The site on Fur-regulated basic protein FbpA, from Brevibacillus, poses a mixed chemical problem. A helix displays greasy leucines among charged side chains, while a neighbouring acidic stretch runs into a loop with exposed backbone groups. A binder must cover the nonpolar surface and still offer partners to the polar groups it takes out of water.

Target sequence: MTEQEWSLLARLGYRLEDGKVKHLKLGIVLEVEDFSGFDSLSALEAYAKERLRTHCLLKQKKRNSSE

Starting minibinder, 94 residues: SRAERILKSLRKILKAAKGDNIFGAIRDIIEDLIKRVKKGESWEKIKKTLKLLEDIAEKEIASLEKRAKGDPRLERNLKLFKIIKKIIKKILNN

Backbone model:
Amino acid sequence: MTEQEWSLLARLGYRLEDGKVKHLKLGIVLEVEDFSGFDSLSALEAYAKERLRTHCLLKQKKRNSSE
Amino acid sequence: SRAERILKSLRKILKAAKGDNIFGAIRDIIEDLIKRVKKGESWEKIKKTLKLLEDIAEKEIASLEKRAKGDPRLERNLKLFKIIKKIIKKILNN
Repeated sequence: MTEQEWSLLARLGYRLEDGKVKHLKLGIVLEVEDFSGFDSLSALEAYAKERLRTHCLLKQKKRNSSE
Repeated sequence: SRAERILKSLRKILKAAKGDNIFGAIRDIIEDLIKRVKKGESWEKIKKTLKLLEDIAEKEIASLEKRAKGDPRLERNLKLFKIIKKIIKKILNN
């Protein structure tokens, strides 16, 4: 990944630690490859944000906040 | 019974989702769903969570279809998300 890509992920709360991409606040641990292959910074950003939104929605559903 | 069929399908999803961290949130929610089905939670509530999981799987599939070529790990994950989505659809369609 480029420095711009890492800076983008860092702004969203992701960090590179021990060769893995971690989101400490949400307890997410993913592989670098899970954020690879995007054809633009905009596409990477949209995906990285969607993962955070999805994690929060699933956590809310786990607490039995049913719709 | 319907509950037993749903439980069998949810356990199949857990098996497909083990190992790789990208499935972690799905695993957690499926484990919670198993508990909720065993407790007798209403189908309407179970169905809403399953629809959310289906939407998540669809988005991951769409992303991986564009990115997985040439990466065996991403191609495996694409296949597994497709399996997970198929199982969820079966539960939703009875």

All structures and outcomes in this ranked series of variants are computed, and none is measured in an experiment. Every replacement is made in the binder, on the best design so far.

## Design 1

Do p.Arg67Lys and p.Asn77Gln give the target a stronger predicted partner than the starting design?

Prediction: No, a far weaker one.

Arg67, in binder helix 3, hydrogen-bonds to the backbone of target Asp34 and Ser36 and rests against Gly37 and Phe38. Asn77, in binder helix 4, only grazes target Asp34. The variant cannot be placed reliably on the target. Lysine keeps the charge but may lack arginine's reach, although this pair does not separate the two effects.

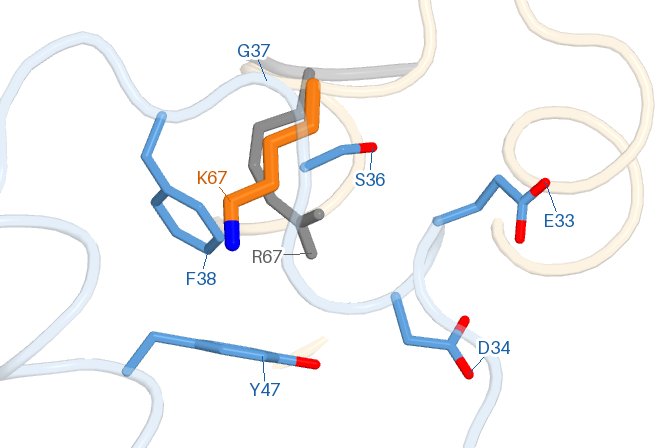
Position 67 with p.Arg67Lys laid onto the earlier pose, showing the old side chain in gray, the new in orange and target residues, including Asp34, Ser36 and Phe38, in blue. The close-ups each come from a single predicted structure, whose polar contacts are dashed; some don't hold up in repeat predictions, and the text doesn't count them.

## Design 2

What happens to predicted affinity when p.Glu60His is introduced?

Prediction: Affinity falls sharply.

Glu60, in binder helix 3, forms a salt bridge with target Arg51 and both touches and hydrogen-bonds to target Tyr47. With histidine, no dependable arrangement emerges. A mostly neutral ring is probably a poor substitute for a carboxylate beside arginine.

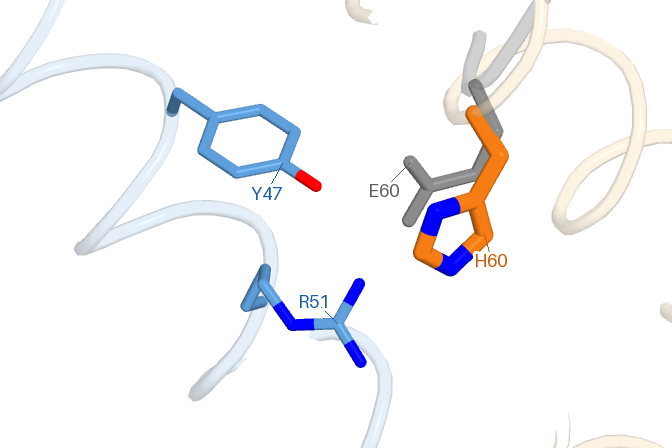
The p.Glu60His replacement, overlaid on the earlier pose beside target Tyr47 and Arg51.

## Design 3

A quick check on p.Ile29Val with p.Glu60Gln: predicted gain, loss, or wash?

Prediction: A large loss.

Ile29, in binder helix 2, lies against target Leu58 and Lys62, and valine offers less surface. Glutamine at binder position 60 retains glutamate's shape but lacks the charge that pairs with target Arg51. Either change could matter, and the new contacts are uncertain.

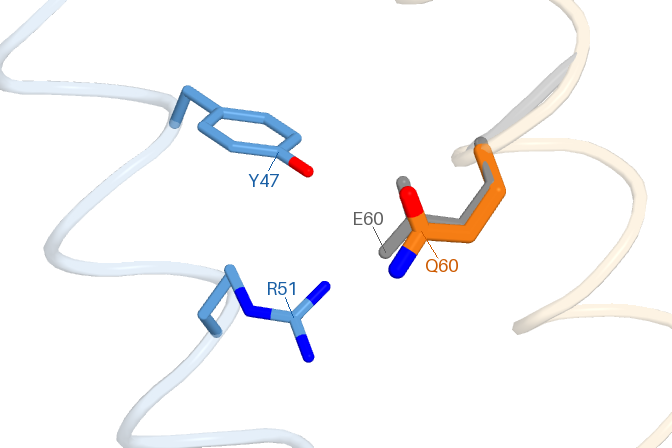
Target Tyr47 and Arg51 with p.Glu60Gln, superimposed on the earlier pose.

## Design 4

Is a binder carrying p.Asp32Ala and p.Lys59Asp expected to be a stronger partner than the best design so far?

Prediction: No, a much weaker one.

Asp32, in binder helix 2, touches target Lys62. Binder Lys59, in helix 3, forms a salt bridge with target Glu50, though it also sits near the positive Arg53. The variant's placement is unresolved. Aspartate at 59 may repel Glu50, but trimming residue 32 could also contribute.

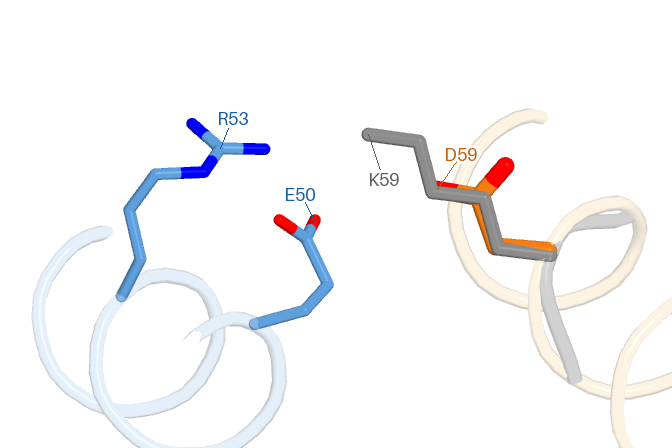
The p.Lys59Asp replacement, laid onto the earlier pose near target Glu50 and Arg53.

## Design 5

How does modelled affinity respond to p.Asp28Ile?

Prediction: Affinity falls.

Asp28, in binder helix 2, only brushes target Lys62, and the isoleucine variant has no trustworthy pose. So light a contact explains little, though losing a negative charge near lysine may play a part.

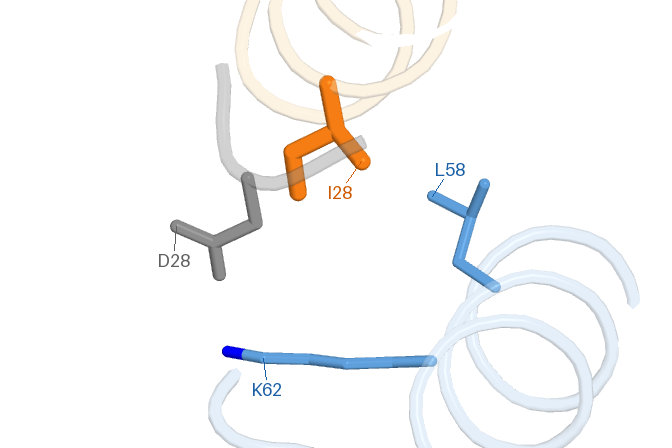
The p.Asp28Ile replacement with target Leu58 and Lys62.

## Design 6

Is p.Arg67Leu a computed gain, loss, or wash?

Prediction: A large loss.

Leucine's side chain cannot donate the hydrogen bonds that binder Arg67 gives to the backbone of target Asp34 and Ser36. No reliable complex is obtained, but the result suggests that nonpolar bulk is not enough here.

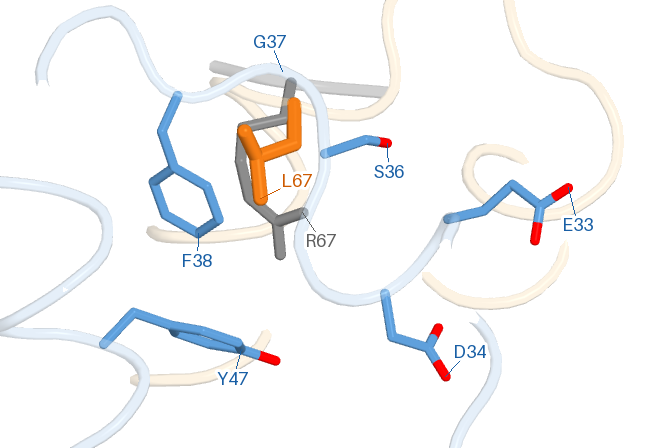
The p.Arg67Leu replacement, overlaid on the earlier pose near target Asp34, Ser36, Gly37 and Phe38.

## Design 7

Does p.Leu52Gly make the binder a stronger predicted partner?

Prediction: No, a weaker one.

Leu52, in binder helix 3, nestles against target Leu57, Leu58 and Lys61. Where the glycine variant sits is unclear. Removing the side chain probably uncovers this nonpolar patch, and glycine may also loosen the helix.

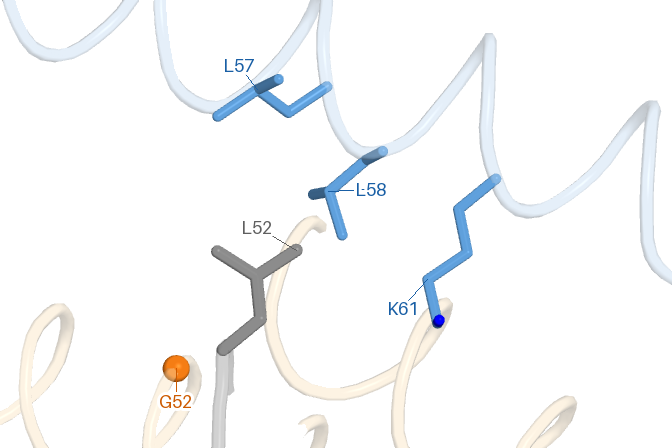
Target Leu57, Leu58 and Lys61 around p.Leu52Gly.

## Design 8

What becomes of predicted affinity with p.Arg36Asn and p.Glu60Trp?

Prediction: Affinity drops steeply.

Arg36, in binder helix 2, scarcely reaches target Lys61, whereas binder Glu60 engages target Tyr47 and Arg51. The new contacts cannot be established. Bulky, uncharged tryptophan is the likelier cause, given design 2, but its effect is not isolated.

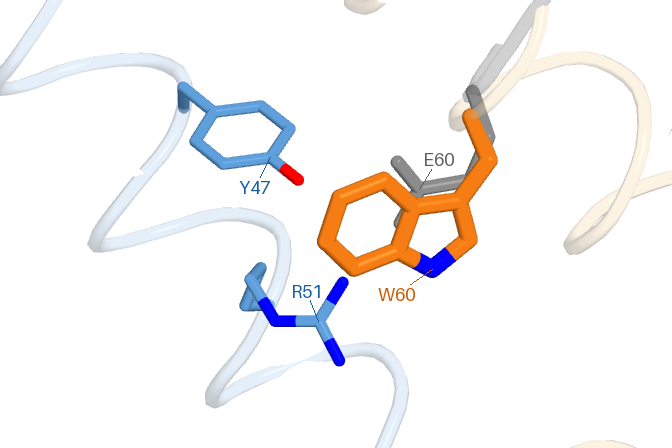
The p.Glu60Trp replacement, superimposed on the earlier pose with target Tyr47 and Arg51.

## Design 9

Gain, loss, or wash: what is expected of p.Lys48Arg with p.Glu60Ile?

Prediction: A large loss.

Lys48, in binder helix 3, has no consistent target contact. Isoleucine at binder position 60 can supply neither the hydrogen bond to target Tyr47 nor the salt bridge to Arg51. That plausibly explains the result, although the replacements come together and the pose is uncertain. The start remains the best design so far.

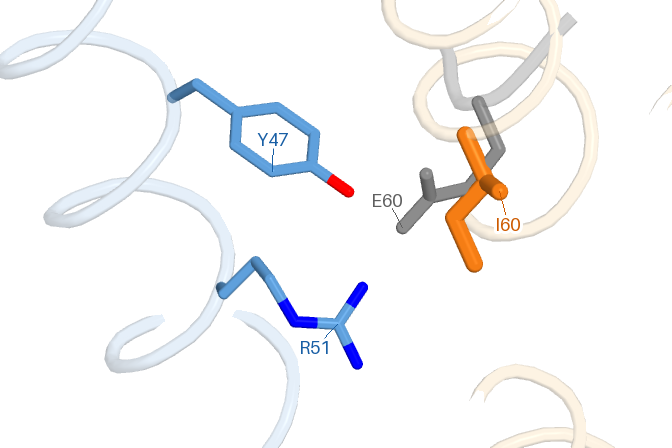
Target Tyr47 and Arg51 beside p.Glu60Ile, laid onto the earlier pose.

## Design 10

Do p.Ile29Met and p.Asp71Arg give the target a stronger modelled partner?

Prediction: Yes, a far stronger one.

Binder Met29 keeps isoleucine's contacts with target Leu58 and Lys62 and also reaches Lys61. Its longer, flexible side chain may fit well along the lysines' hydrocarbon stems. In a binder loop, Asp71 grazes target Glu33, while Arg71 lightly touches Glu33, Ser36 and Gly37, perhaps easing repulsion from this acidic region. Binder Arg73 and Leu74 also settle against Glu33. Neither replacement can take sole credit, and both are carried forward.

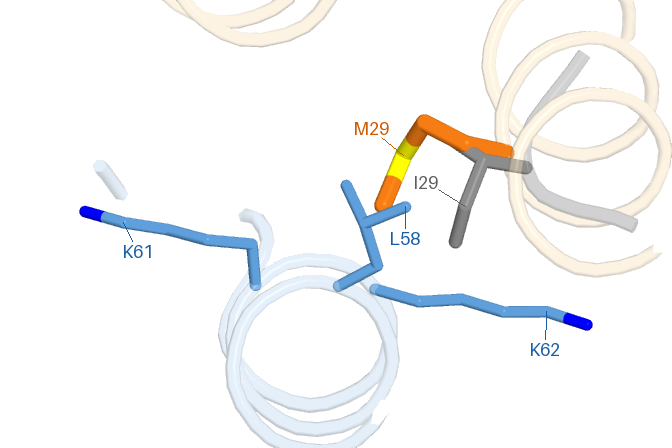
The p.Ile29Met replacement with target Leu58, Lys61 and Lys62.

## Design 11

What happens to computed affinity when p.Arg36Tyr is added?

Prediction: Affinity holds about steady.

In the best design so far, binder Arg36 rests on target Ser65, and tyrosine does the same. Elsewhere, contacts shift both ways: binder Asp32 gains a salt bridge to target Lys62, for example, while binder Leu52 loses touch with target Leu58. These shifts may offset one another, and Arg36 stays.

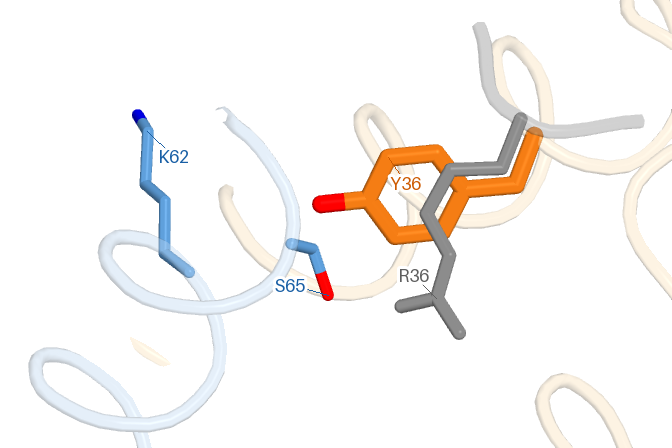
Target Lys62 and Ser65 near p.Arg36Tyr.

## Design 12

A quick check on p.Arg67Lys with p.Leu74Lys: modelled gain, loss, or wash?

Prediction: A large loss.

Beforehand, binder Arg67 holds the target backbone at Asp34 and Ser36, and Leu74, in binder helix 4, leans on target Glu33. The double variant finds no convincing placement. Extra positive charge near this acidic stretch apparently cannot stand in for those contacts.

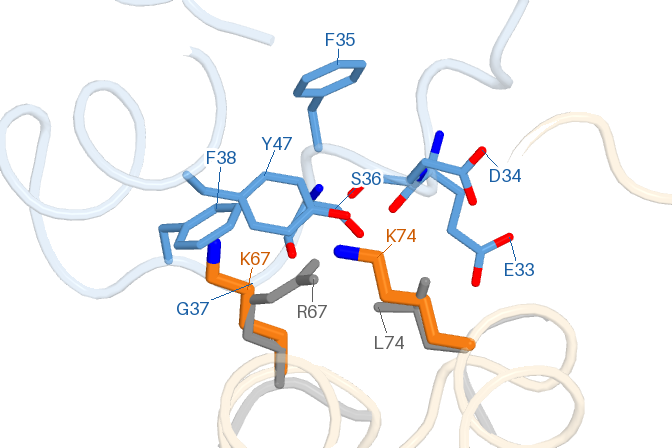
Both p.Arg67Lys and p.Leu74Lys, overlaid on the earlier pose near target Glu33 through Phe38 and Tyr47.

## Design 13

Does p.Leu74Lys alone yield a stronger predicted partner than the best design so far?

Prediction: No, a weaker one.

Binder Lys74 exchanges leucine's packing against target Glu33 for hydrogen bonds to the backbone of Glu33, Asp34 and Ser36, and binder Arg71 gains a salt bridge to Glu33. However, binder Ile22, Lys59 and Glu60 respectively lose their packing against target Leu30, salt bridge to Glu50 and hydrogen bond to Tyr47. The local gains seem to come at the expense of the wider fit.

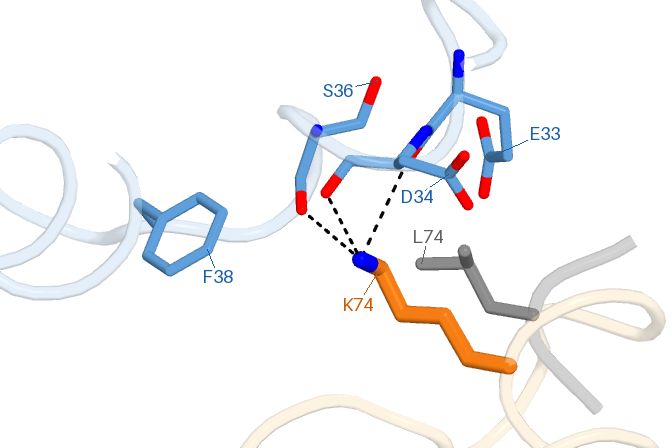
The p.Leu74Lys replacement with target Glu33, Asp34, Ser36 and Phe38.

## Design 14

How does predicted affinity change with p.Arg67Lys alone?

Prediction: Affinity falls sharply.

Even with the charge preserved, the variant has no well-defined pose. Arginine's broad, flat guanidinium group can hydrogen-bond in several directions, which probably lets it span the backbone of target Asp34 and Ser36 as lysine at this position cannot.

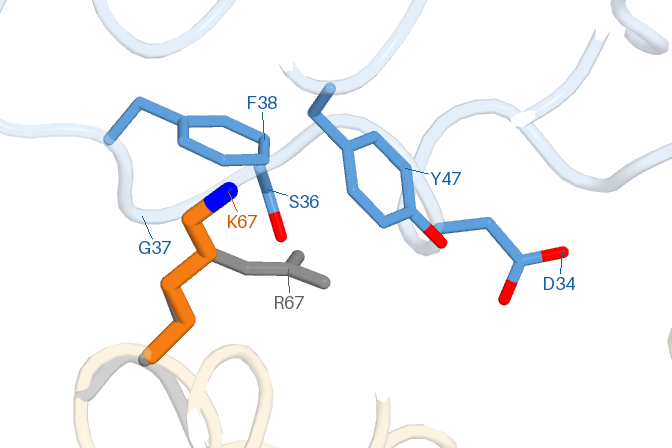
The p.Arg67Lys replacement, laid onto the earlier pose beside target Asp34, Ser36, Gly37, Phe38 and Tyr47.

## Design 15

Is p.Ala25Asp a predicted gain, loss, or wash?

Prediction: A gain.

Ala25, in binder helix 2, makes only glancing contact with target His55 and Leu58. Aspartate lies against His55 and hydrogen-bonds to it. Giving the histidine ring a polar partner appears to outweigh the lost packing between binder Asn21 and target Val29. Asp25 is carried forward with Met29 and Arg71.

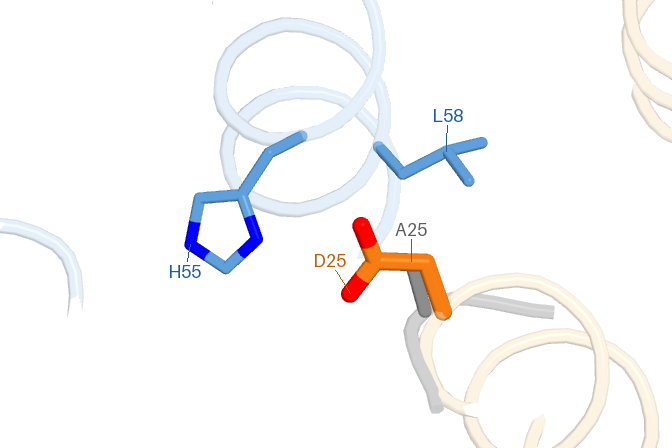
Target His55 and Leu58 beside p.Ala25Asp.

## Design 16

Is p.Lys59Arg expected to give the target a stronger partner?

Prediction: No, a roughly equivalent one.

Like lysine, arginine at binder position 59 pairs with target Glu50 and sits near the like-charged Arg53. It adds packing against Glu50, and binder Asp28 gains a salt bridge to the target's own Lys59, without evident benefit. Either positive side chain seems to serve, and the binder keeps its lysine.

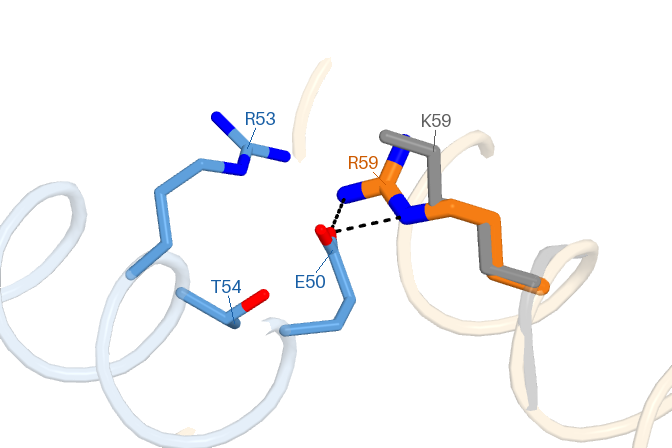
The p.Lys59Arg replacement with target Glu50, Arg53 and Thr54.

## Design 17

What happens to modelled affinity with p.Ser63Thr and p.Arg67Leu?

Prediction: Affinity falls a long way.

Ser63, in binder helix 3, sits against target Tyr47, which threonine only skims. Binder Leu67 still touches target Phe38 but lacks arginine's backbone hydrogen bonds. Farther away, binder Leu52 and Leu53 lose contact with the target's leucine patch. Design 6 points to Leu67 as the likely cause, though Thr63 may contribute. Neither is kept.

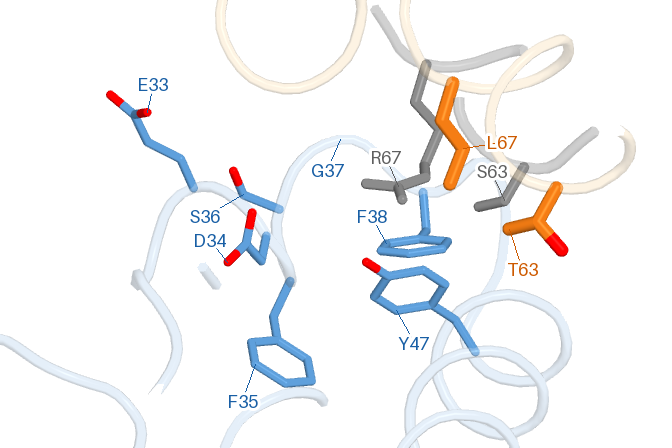
The p.Ser63Thr and p.Arg67Leu replacements with target Glu33 through Phe38 and Tyr47.

## What the predictions favor

The best design overall is design 15, which carries p.Ala25Asp, p.Ile29Met and p.Asp71Arg. It ranks far above the start, and its interface is predicted with confidence.

Final sequence: SRAERILKSLRKILKAAKGDNIFGDIRDMIEDLIKRVKKGESWEKIKKTLKLLEDIAEKEIASLEKRAKGRPRLERNLKLFKIIKKIIKKILNN

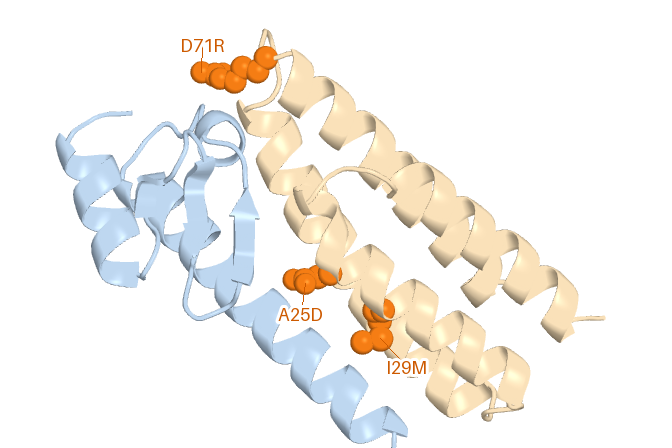
The whole final complex, with the target pale blue, the binder pale orange and the side chains that differ from the start as orange spheres.

The predictions favor a binder anchored by helix 3, with arginine at 67 for the target backbone at Asp34 and Ser36, and glutamate at 60 for target Tyr47 and Arg51. Every variant that replaces either ranks far lower. Binder position 59 accepts lysine or arginine opposite target Glu50.

Around target Leu58, they favor nonpolar cover, supplied by binder Met29, Leu52, Leu53 and Ile56, with aspartate at 25 nearby to meet target His55. The benefit of Met29 is seen only together with Arg71, which faces the target's acidic stretch. At the edge, binder position 36 tolerates arginine or tyrosine.

In the binder, the predictions argue against glycine at 52, isoleucine at 28 and lysine at 74, and most strongly against giving up the carboxylate at 60 or treating lysine as interchangeable with arginine at 67.